Student: The target is a low molecular weight phosphatase family protein from an Elusimicrobiota bacterium.

Target sequence: MPAVLFVCRHNACRSQIAEALGRKLAPASWVIDSAGSHPTARTDPKARAILRRHGLGMRRRKPQGFAALGPRIWDFVVDISCEGAGRQVPAKNCLEWDLADPLDGPMDLYKRLYEELESRIRDLFRGIQAGLDDT

Starting minibinder: GLSPKELIGDYLRKVGNDEELVEAIKELRKRGISLEEIEKIVKELVEEEIEEAKKKGDKELEEHFKEELKEYEKVFEKEIKLNQ

The predicted pose of the binder on its target:
């Protein structure tokens, strides 16, 4: 079953939003998680706010680092402007998405980030599912 | 482990809608936390977010949490009536 990891620097906003979207859009059997190369102590309250506007929440109490991930080899690691740090996580495929941290910006930046992440995740998951169907 | 405030905060972070809040309330009550204490701590946690947004001068976030507080108050009003 596919295992997809989203990473950003802090695991406070971008990868958290991506994880929540991934769990909404993927079959329940898929493994979806997130982590940060430099996790902060708290999640971003505006990231929590934008998720709630879409009926979603965050699974974890606080951001986590790569050490918390255990010994899995991921099918996909998506590095969200994490300067290639996602390559430190064992993966069959590593993708890089250039999406800036909206930290301390207006809610409209968080809304646009959510929409862009949703679009990219739908495309990614469509491709993953198509690969499963061909086998 | 976790204090009641930390535990309730953990549940709130996961809540995306009213139905999930109701389920979180049920789980917290199974752990022995009264509906009155759950409501008190939920209000405290959201009020802290309001005050932090005020200190940053972030009016958008402040209004967001004020609306969230109103939504939660409606859920608690309904739950309180169901338990009377």
């Amino acid at each position: 079953m596919p295992a997809v990891l989203f990473v950003c620097r802090h695991n406070a906003c971008r990868s958290q939003i991506a994880e929540a979207l991934g769990r909404k859009l993927a079959p329940a059997s898929w493994v979806i998680d997130s982590a940060g190369s430099h996790p902060t102590a708290r999640t971003d309250p505006k990231a929590r706010a934008i998720l709630r506007r879409h009926g979603l929440g965050m699974r974890r109490r606080k951001p986590q680092g790569f050490a918390a991930l255990g010994p899995r080899i991921w099918d996909f690691v998506v590095d969200i402007s994490c300067e290639g740090a996602g390559r430190q996580v064992p993966a069959k495929n590593c993708l890089e998405w250039d999406l800036a941290d909206p930290l301390d910006g207006p809610m409209d930046l968080y809304k646009r980030l959510y929409e862009e992440l949703e679009s990219r995740i739908r495309d990614l998951f469509r491709g993953i599912q198509a690969g499963l169907d061909d086998t | 482990g976790l204090s009641p405030k930390e535990l309730i905060g953990d549940y709130l972070r996961k809540v995306g809608n009213d139905e999930e809040l109701v389920e979180a309330i049920k789980e917290l009550r199974k752990r022995g936390i009264s509906l009155e204490e759950i409501e008190k701590i939920v209000k405290e946690l959201v009020e802290e977010e309001i005050e932090e947004a005020k200190k940053k001068g972030d009016k958008e976030l402040e209004e967001h949490f004020k609306e969230e507080l109103k939504e939660y108050e409606k859920v608690f009003e309904k739950e309180i009536k169901l338990n009377q």

None of these binders has been made or tested, so all structures and outcomes are predictions.

The first trial is p.Leu61Val, in binder helix 4, where leucine rests against target Pro45 and Lys46. What happens?

Tutor: It is predicted to impair binding severely, and no reliable pose emerges. The shorter valine probably cannot reach that surface as well.

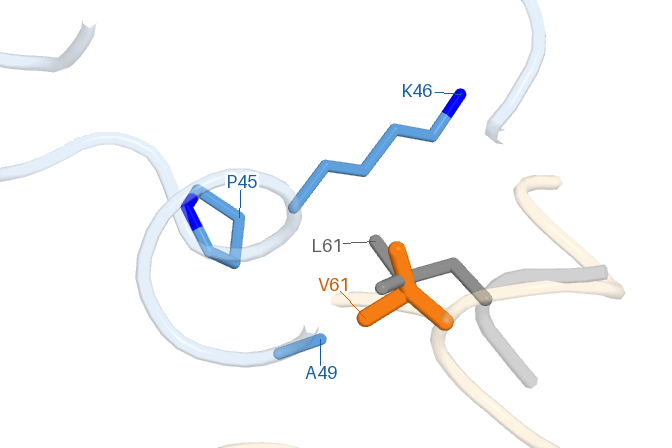
p.Leu61Val, with the old side chain gray, the new one orange, and target Pro45, Lys46 and Ala49 blue. Only one of the repeated predictions is pictured each time, with dashes for its possible hydrogen bonds; a bond that most other predictions lack is treated as absent in the text.

Student: And p.Asp58Phe? This binder loop aspartate forms a salt bridge with target Lys46.

Tutor: This too is predicted to impair binding greatly. The binder's placement becomes uncertain, plausibly because phenylalanine cannot pair with the lysine's charge.

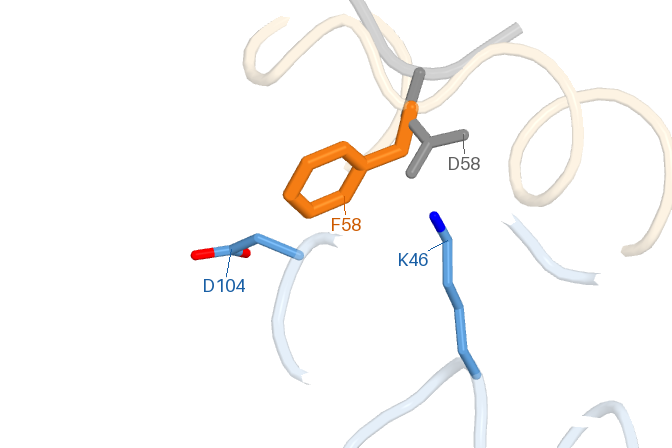
p.Asp58Phe overlaid on the earlier pose, beside target Lys46 and Asp104.

Student: Next come p.Glu52Lys, p.Glu60Ser and p.Glu68Ile. Binder Glu52 pairs with target Arg42, Glu60 lies against target Met107 and hydrogen-bonds to its backbone, and Glu68 grazes target Arg52.

Tutor: Together they are predicted to impair binding sharply, leaving no dependable pose. Removing three acids probably suits this arginine-rich site poorly, though no single change can be blamed.

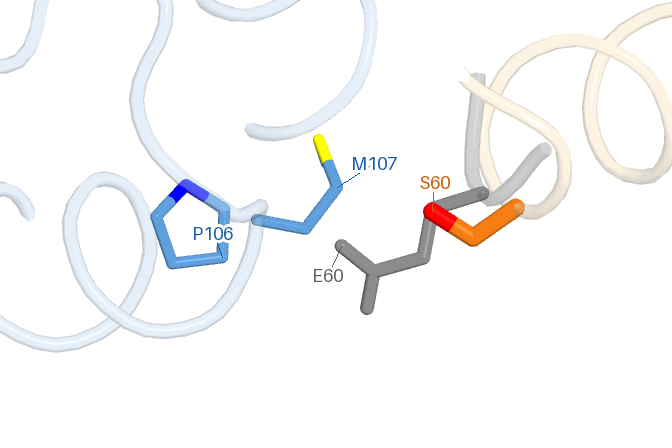
p.Glu60Ser overlaid on the earlier pose, beside target Pro106 and Met107.

Student: What about p.Glu20Gln, p.His64Tyr and p.Phe65Tyr? The glutamate brushes target Gly55, while the helix 4 histidine and phenylalanine sit on target Ala49 and Pro45, respectively.

Tutor: The set is predicted to impair binding. Binder Gln20 still brushes Gly55, Tyr64 leans on target Arg53 instead, and Tyr65 only skims target Pro45 and Arg48. Looser packing may outweigh a new salt bridge from binder Glu60 to target Lys46.

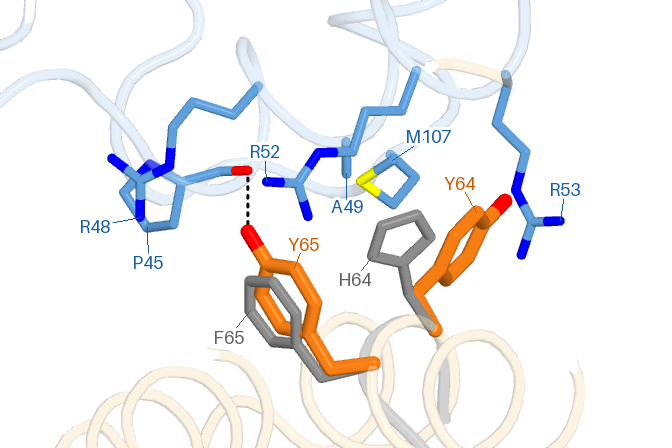
p.His64Tyr and p.Phe65Tyr near target Pro45, Arg48, Ala49 and Arg53.

Student: How does p.Leu12Trp fare? This helix 1 leucine has no lasting target contact.

Tutor: Predicted binding is essentially unchanged. The tryptophan meets target Arg48 and binder Tyr72 meets target Arg52, but binder Arg13 stops packing against target Arg61. These may cancel out.

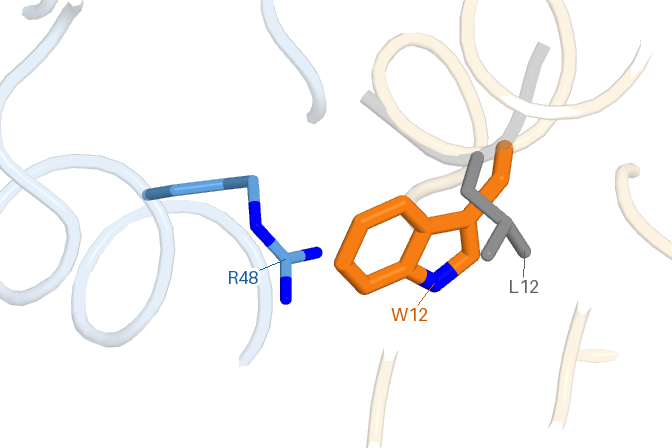
p.Leu12Trp beside target Arg48.

Student: And p.Leu2Tyr with p.Leu12Met? Binder Leu2, in a loop, just reaches target Arg61, while Leu12 holds no steady contact.

Tutor: They are predicted to leave binding about the same, so the starting design remains the template. The tyrosine packs against and hydrogen-bonds to Arg61, the methionine stays uninvolved, and binder Tyr72 again meets target Arg52. Why these additions bring no benefit is unclear.

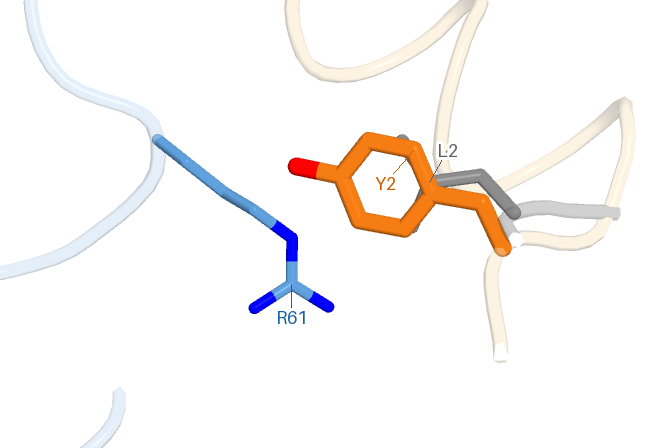
p.Leu2Tyr beside target Arg61.

Student: Now p.Lys14Arg, p.Asn17Thr and p.Glu20Asp. The helix 1 lysine lies against target Arg59, and the loop asparagine and helix 2 glutamate both graze target Gly55.

Tutor: This combination is predicted to improve binding and becomes the template. Binder Thr17 settles onto Gly55, Arg14 lightly touches target Gly57, Met58 and Arg59, and Asp20 makes no stable contact. Binder Arg13 loses its packing against target Arg61. Threonine's closer fit may be what helps, but the trial doesn't isolate it.

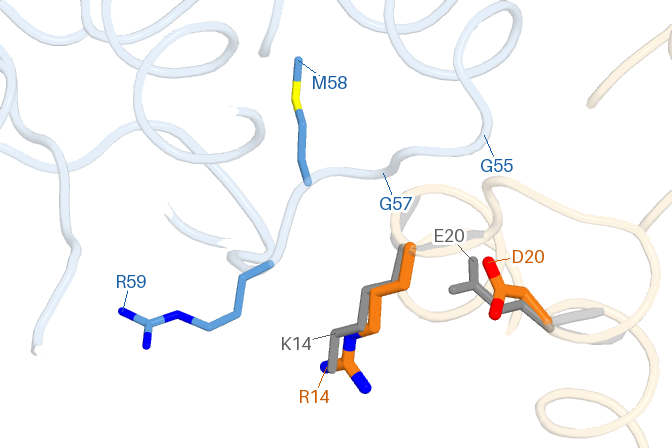
p.Lys14Arg and p.Glu20Asp near target Gly55, Gly57, Met58 and Arg59.

Student: What of p.Glu49Leu with p.His64Tyr? The helix 3 glutamate forms a salt bridge with target Arg48, and the histidine covers target Ala49.

Tutor: The pair is predicted to impair binding heavily, with no trustworthy pose. A lost charge pair and a larger ring over Ala49 could both contribute.

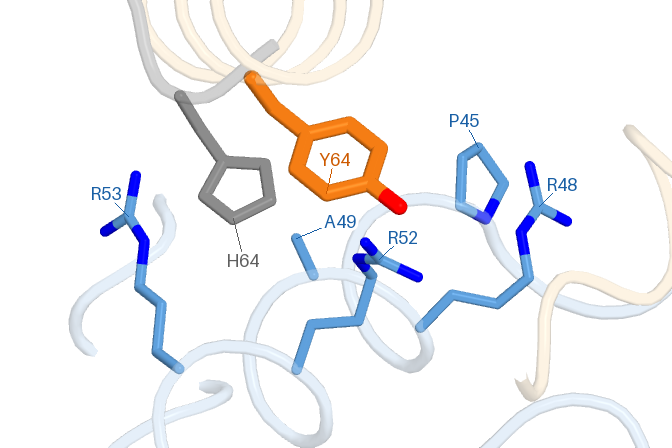
p.His64Tyr among target Pro45, Arg48, Ala49, Arg52 and Arg53.

Student: Then p.Arg13Tyr, in helix 1. This arginine sits near the like charge of target Arg48 and shares a backbone-to-backbone hydrogen bond with target Met58.

Tutor: It is predicted to improve binding greatly, giving a new template. Tyrosine keeps the backbone bond and packs against target Arg48 and Arg61. Arg48 switches its salt bridge from binder Glu49 to Glu68, and Arg61 loses one with binder Asp10. The neutral ring probably relieves repulsion while giving both arginines a broad surface to lie on.

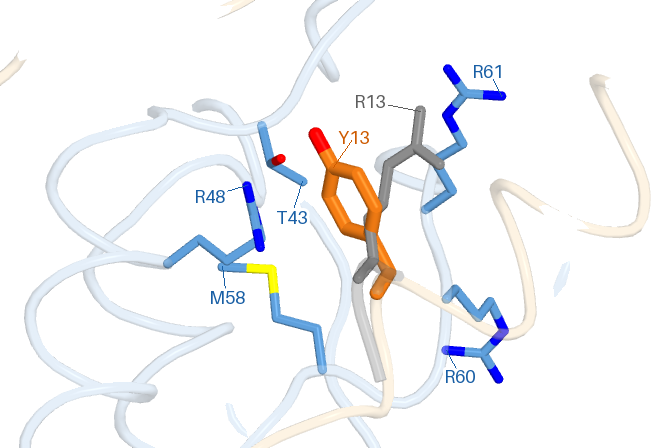
p.Arg13Tyr among target Arg48, Met58 and Arg61.

Student: What does p.Glu49Asp do, now that this glutamate only skims target Pro45 and Arg48?

Tutor: Predicted binding hardly moves, and the template stays. Aspartate restores the Arg48 salt bridge, and binder Tyr13, Val15 and Glu52 gain contacts with target Thr43, Arg52 and Arg42, respectively. However, binder Glu60 loses its hydrogen bond to target Met107, and binder Glu71 its salt bridge to Arg52, perhaps an even trade.

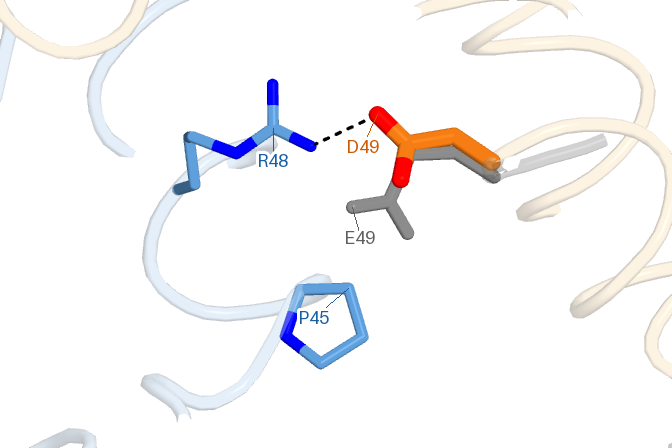
p.Glu49Asp beside target Pro45 and Arg48.

Student: Consider p.Gly9Lys, p.Tyr13Thr and p.Gly16Ser. Binder Gly9 brushes target Arg61, Tyr13 engages target Arg48, Met58 and Arg61, and the loop's Gly16 makes a backbone hydrogen bond to target Arg52.

Tutor: These are predicted to impair binding severely, and the binder cannot be placed reliably. Losing the ring, adding positive charge near Arg61 and restricting a flexible loop are all possible causes.

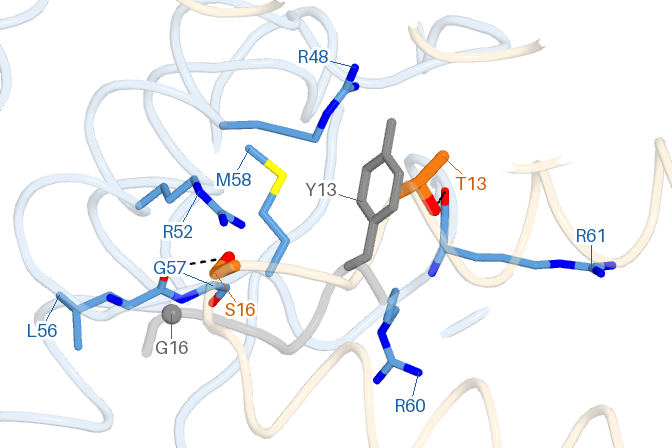
p.Tyr13Thr and p.Gly16Ser near target Arg48, Arg52, Met58 and Arg61.

Student: How about p.His64Ile alone, replacing the histidine on target Ala49?

Tutor: That change is predicted to impair binding strongly. Isoleucine touches target Lys46, Ala49 and Met107, so the contacts don't explain the loss. Perhaps a flat, polar ring fits better than a branched hydrocarbon.

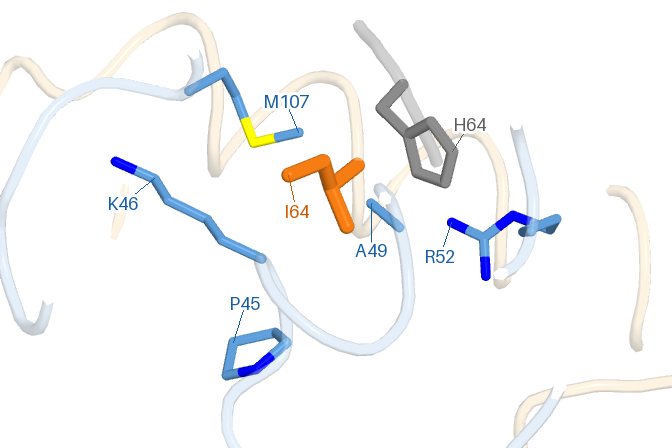
p.His64Ile among target Lys46, Ala49 and Met107.

Student: And p.His64Val, p.Phe65Glu and p.Tyr72Gln, all in helix 4? The old residues respectively cover target Ala49, rest on target Pro45 and hydrogen-bond to target Arg52.

Tutor: The trio is predicted to impair binding greatly. Binder Val64 meets target Pro45, Ala49 and Met107, Glu65 scarcely reaches Pro45, and Gln72 loses steady contact. The binder shifts, its Tyr13 abandoning its partners for target Arg42. Binder Glu60 and Glu67 pick up target Pro106 and Arg52, but the lost rings probably helped hold the original orientation.

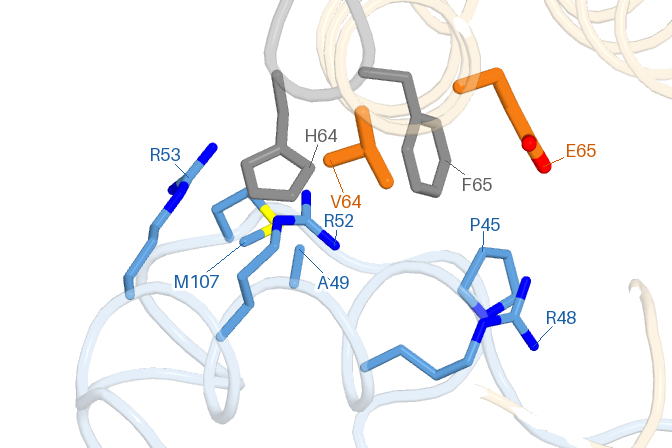
p.His64Val and p.Phe65Glu near target Pro45, Ala49, Arg52 and Met107.

Student: Next are p.Glu6Tyr, p.Gly9Asp and p.Leu61Tyr. The glutamate and glycine graze target Arg61, and the leucine sits against target Pro45 and Lys46.

Tutor: They are predicted to impair binding sharply, with no convincing pose. Given the earlier valine result, binder position 61 may need leucine's shape, although the helix 1 changes could also be responsible.

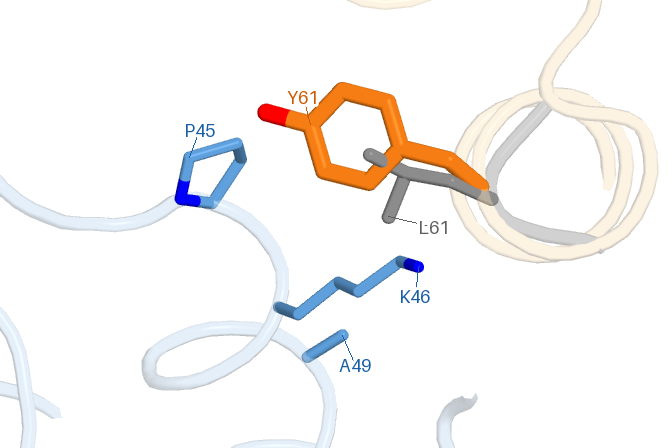
p.Leu61Tyr overlaid on the earlier pose, beside target Pro45, Lys46 and Ala49.

Student: What about p.Gly9Val with p.Asp20Asn? The glycine lightly touches target Arg61, and the aspartate at most brushes target Gly55.

Tutor: This pair is predicted to impair binding severely, again without a reliable pose. Branched valine may crowd Arg61 or strain helix 1, though losing a negative charge could matter too.

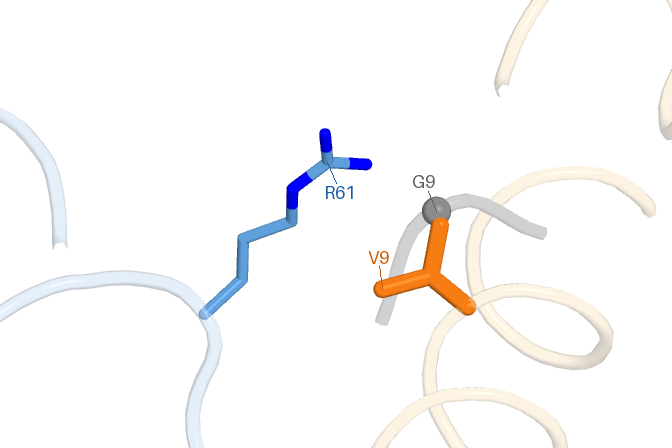
p.Gly9Val beside target Arg61.

Student: And p.Pro4Val with p.Gly9Ala? In helix 1, the proline has no lasting target contact, while the glycine grazes target Arg61.

Tutor: These changes are predicted to improve binding, and both join the template. Binder Val4 stays off the target, while Ala9 nestles against Arg61. Binder Asp10 and Glu49 regain salt bridges with target Arg61 and Arg48, and binder Val15 gains a backbone hydrogen bond to target Arg52. Binder Glu68 and Glu71 lose their bridges to Arg48 and Arg52. Alanine plausibly fills a small gap and steadies the helix, but its effect cannot be separated from the valine's.

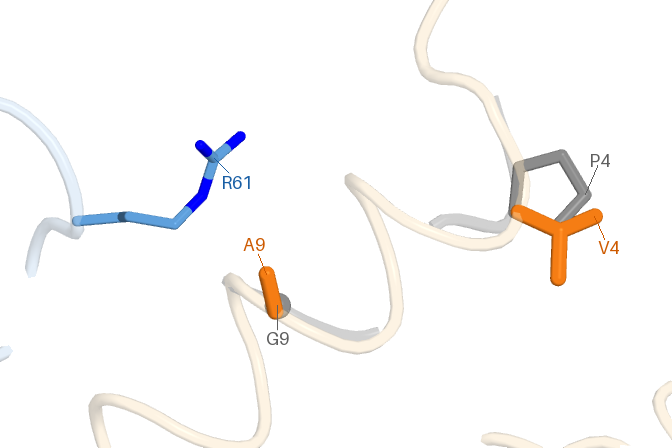
p.Gly9Ala and p.Pro4Val, with target Arg61.

Student: Which design is best overall?

Tutor: This last template, carrying p.Pro4Val, p.Gly9Ala, p.Arg13Tyr, p.Lys14Arg, p.Asn17Thr and p.Glu20Asp. Together they are predicted to improve binding greatly over the start, with a confidently modelled interface.

Final sequence: GLSVKELIADYLYRVGTDEDLVEAIKELRKRGISLEEIEKIVKELVEEEIEEAKKKGDKELEEHFKEELKEYEKVFEKEIKLNQ

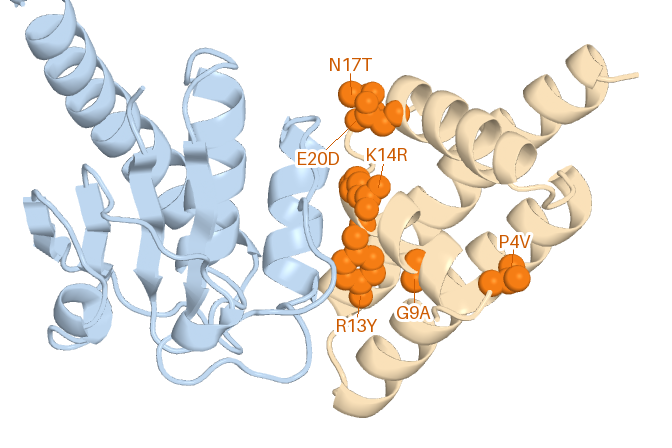
The final complex, with the target pale blue, the binder pale orange and side chains that differ from the start as orange spheres.

Student: So what does this target want from a binder?

Tutor: The predictions favor close packing surrounded by acids that complement a positively charged site. In binder helix 1, the clearest gain is a neutral aromatic, Tyr13, against target Arg48 and Arg61, with its backbone bonded to target Met58. A small Ala9 and an acidic Asp10 also engage Arg61, while binder Arg14 and the loop's Thr17 rest on target Arg59 and Gly55.

In binder helix 4, they favor keeping Leu61, His64 and Phe65 over target Pro45, Lys46 and Ala49, Glu60 against target Met107, and Glu68 and Tyr72 as polar partners for target Arg52. Elsewhere, binder Glu49 pairs with target Arg42 and Arg48, though aspartate is tolerated there, and binder Asp58 pairs with target Lys46.

They disfavor arginine at binder position 13, valine at 61, isoleucine at 64 and phenylalanine at 58. Stripping several acids, or going larger than alanine at position 9, also looks costly, although that evidence comes only from combined changes. Extra contacts alone, as at positions 2 and 12, need not improve predicted binding.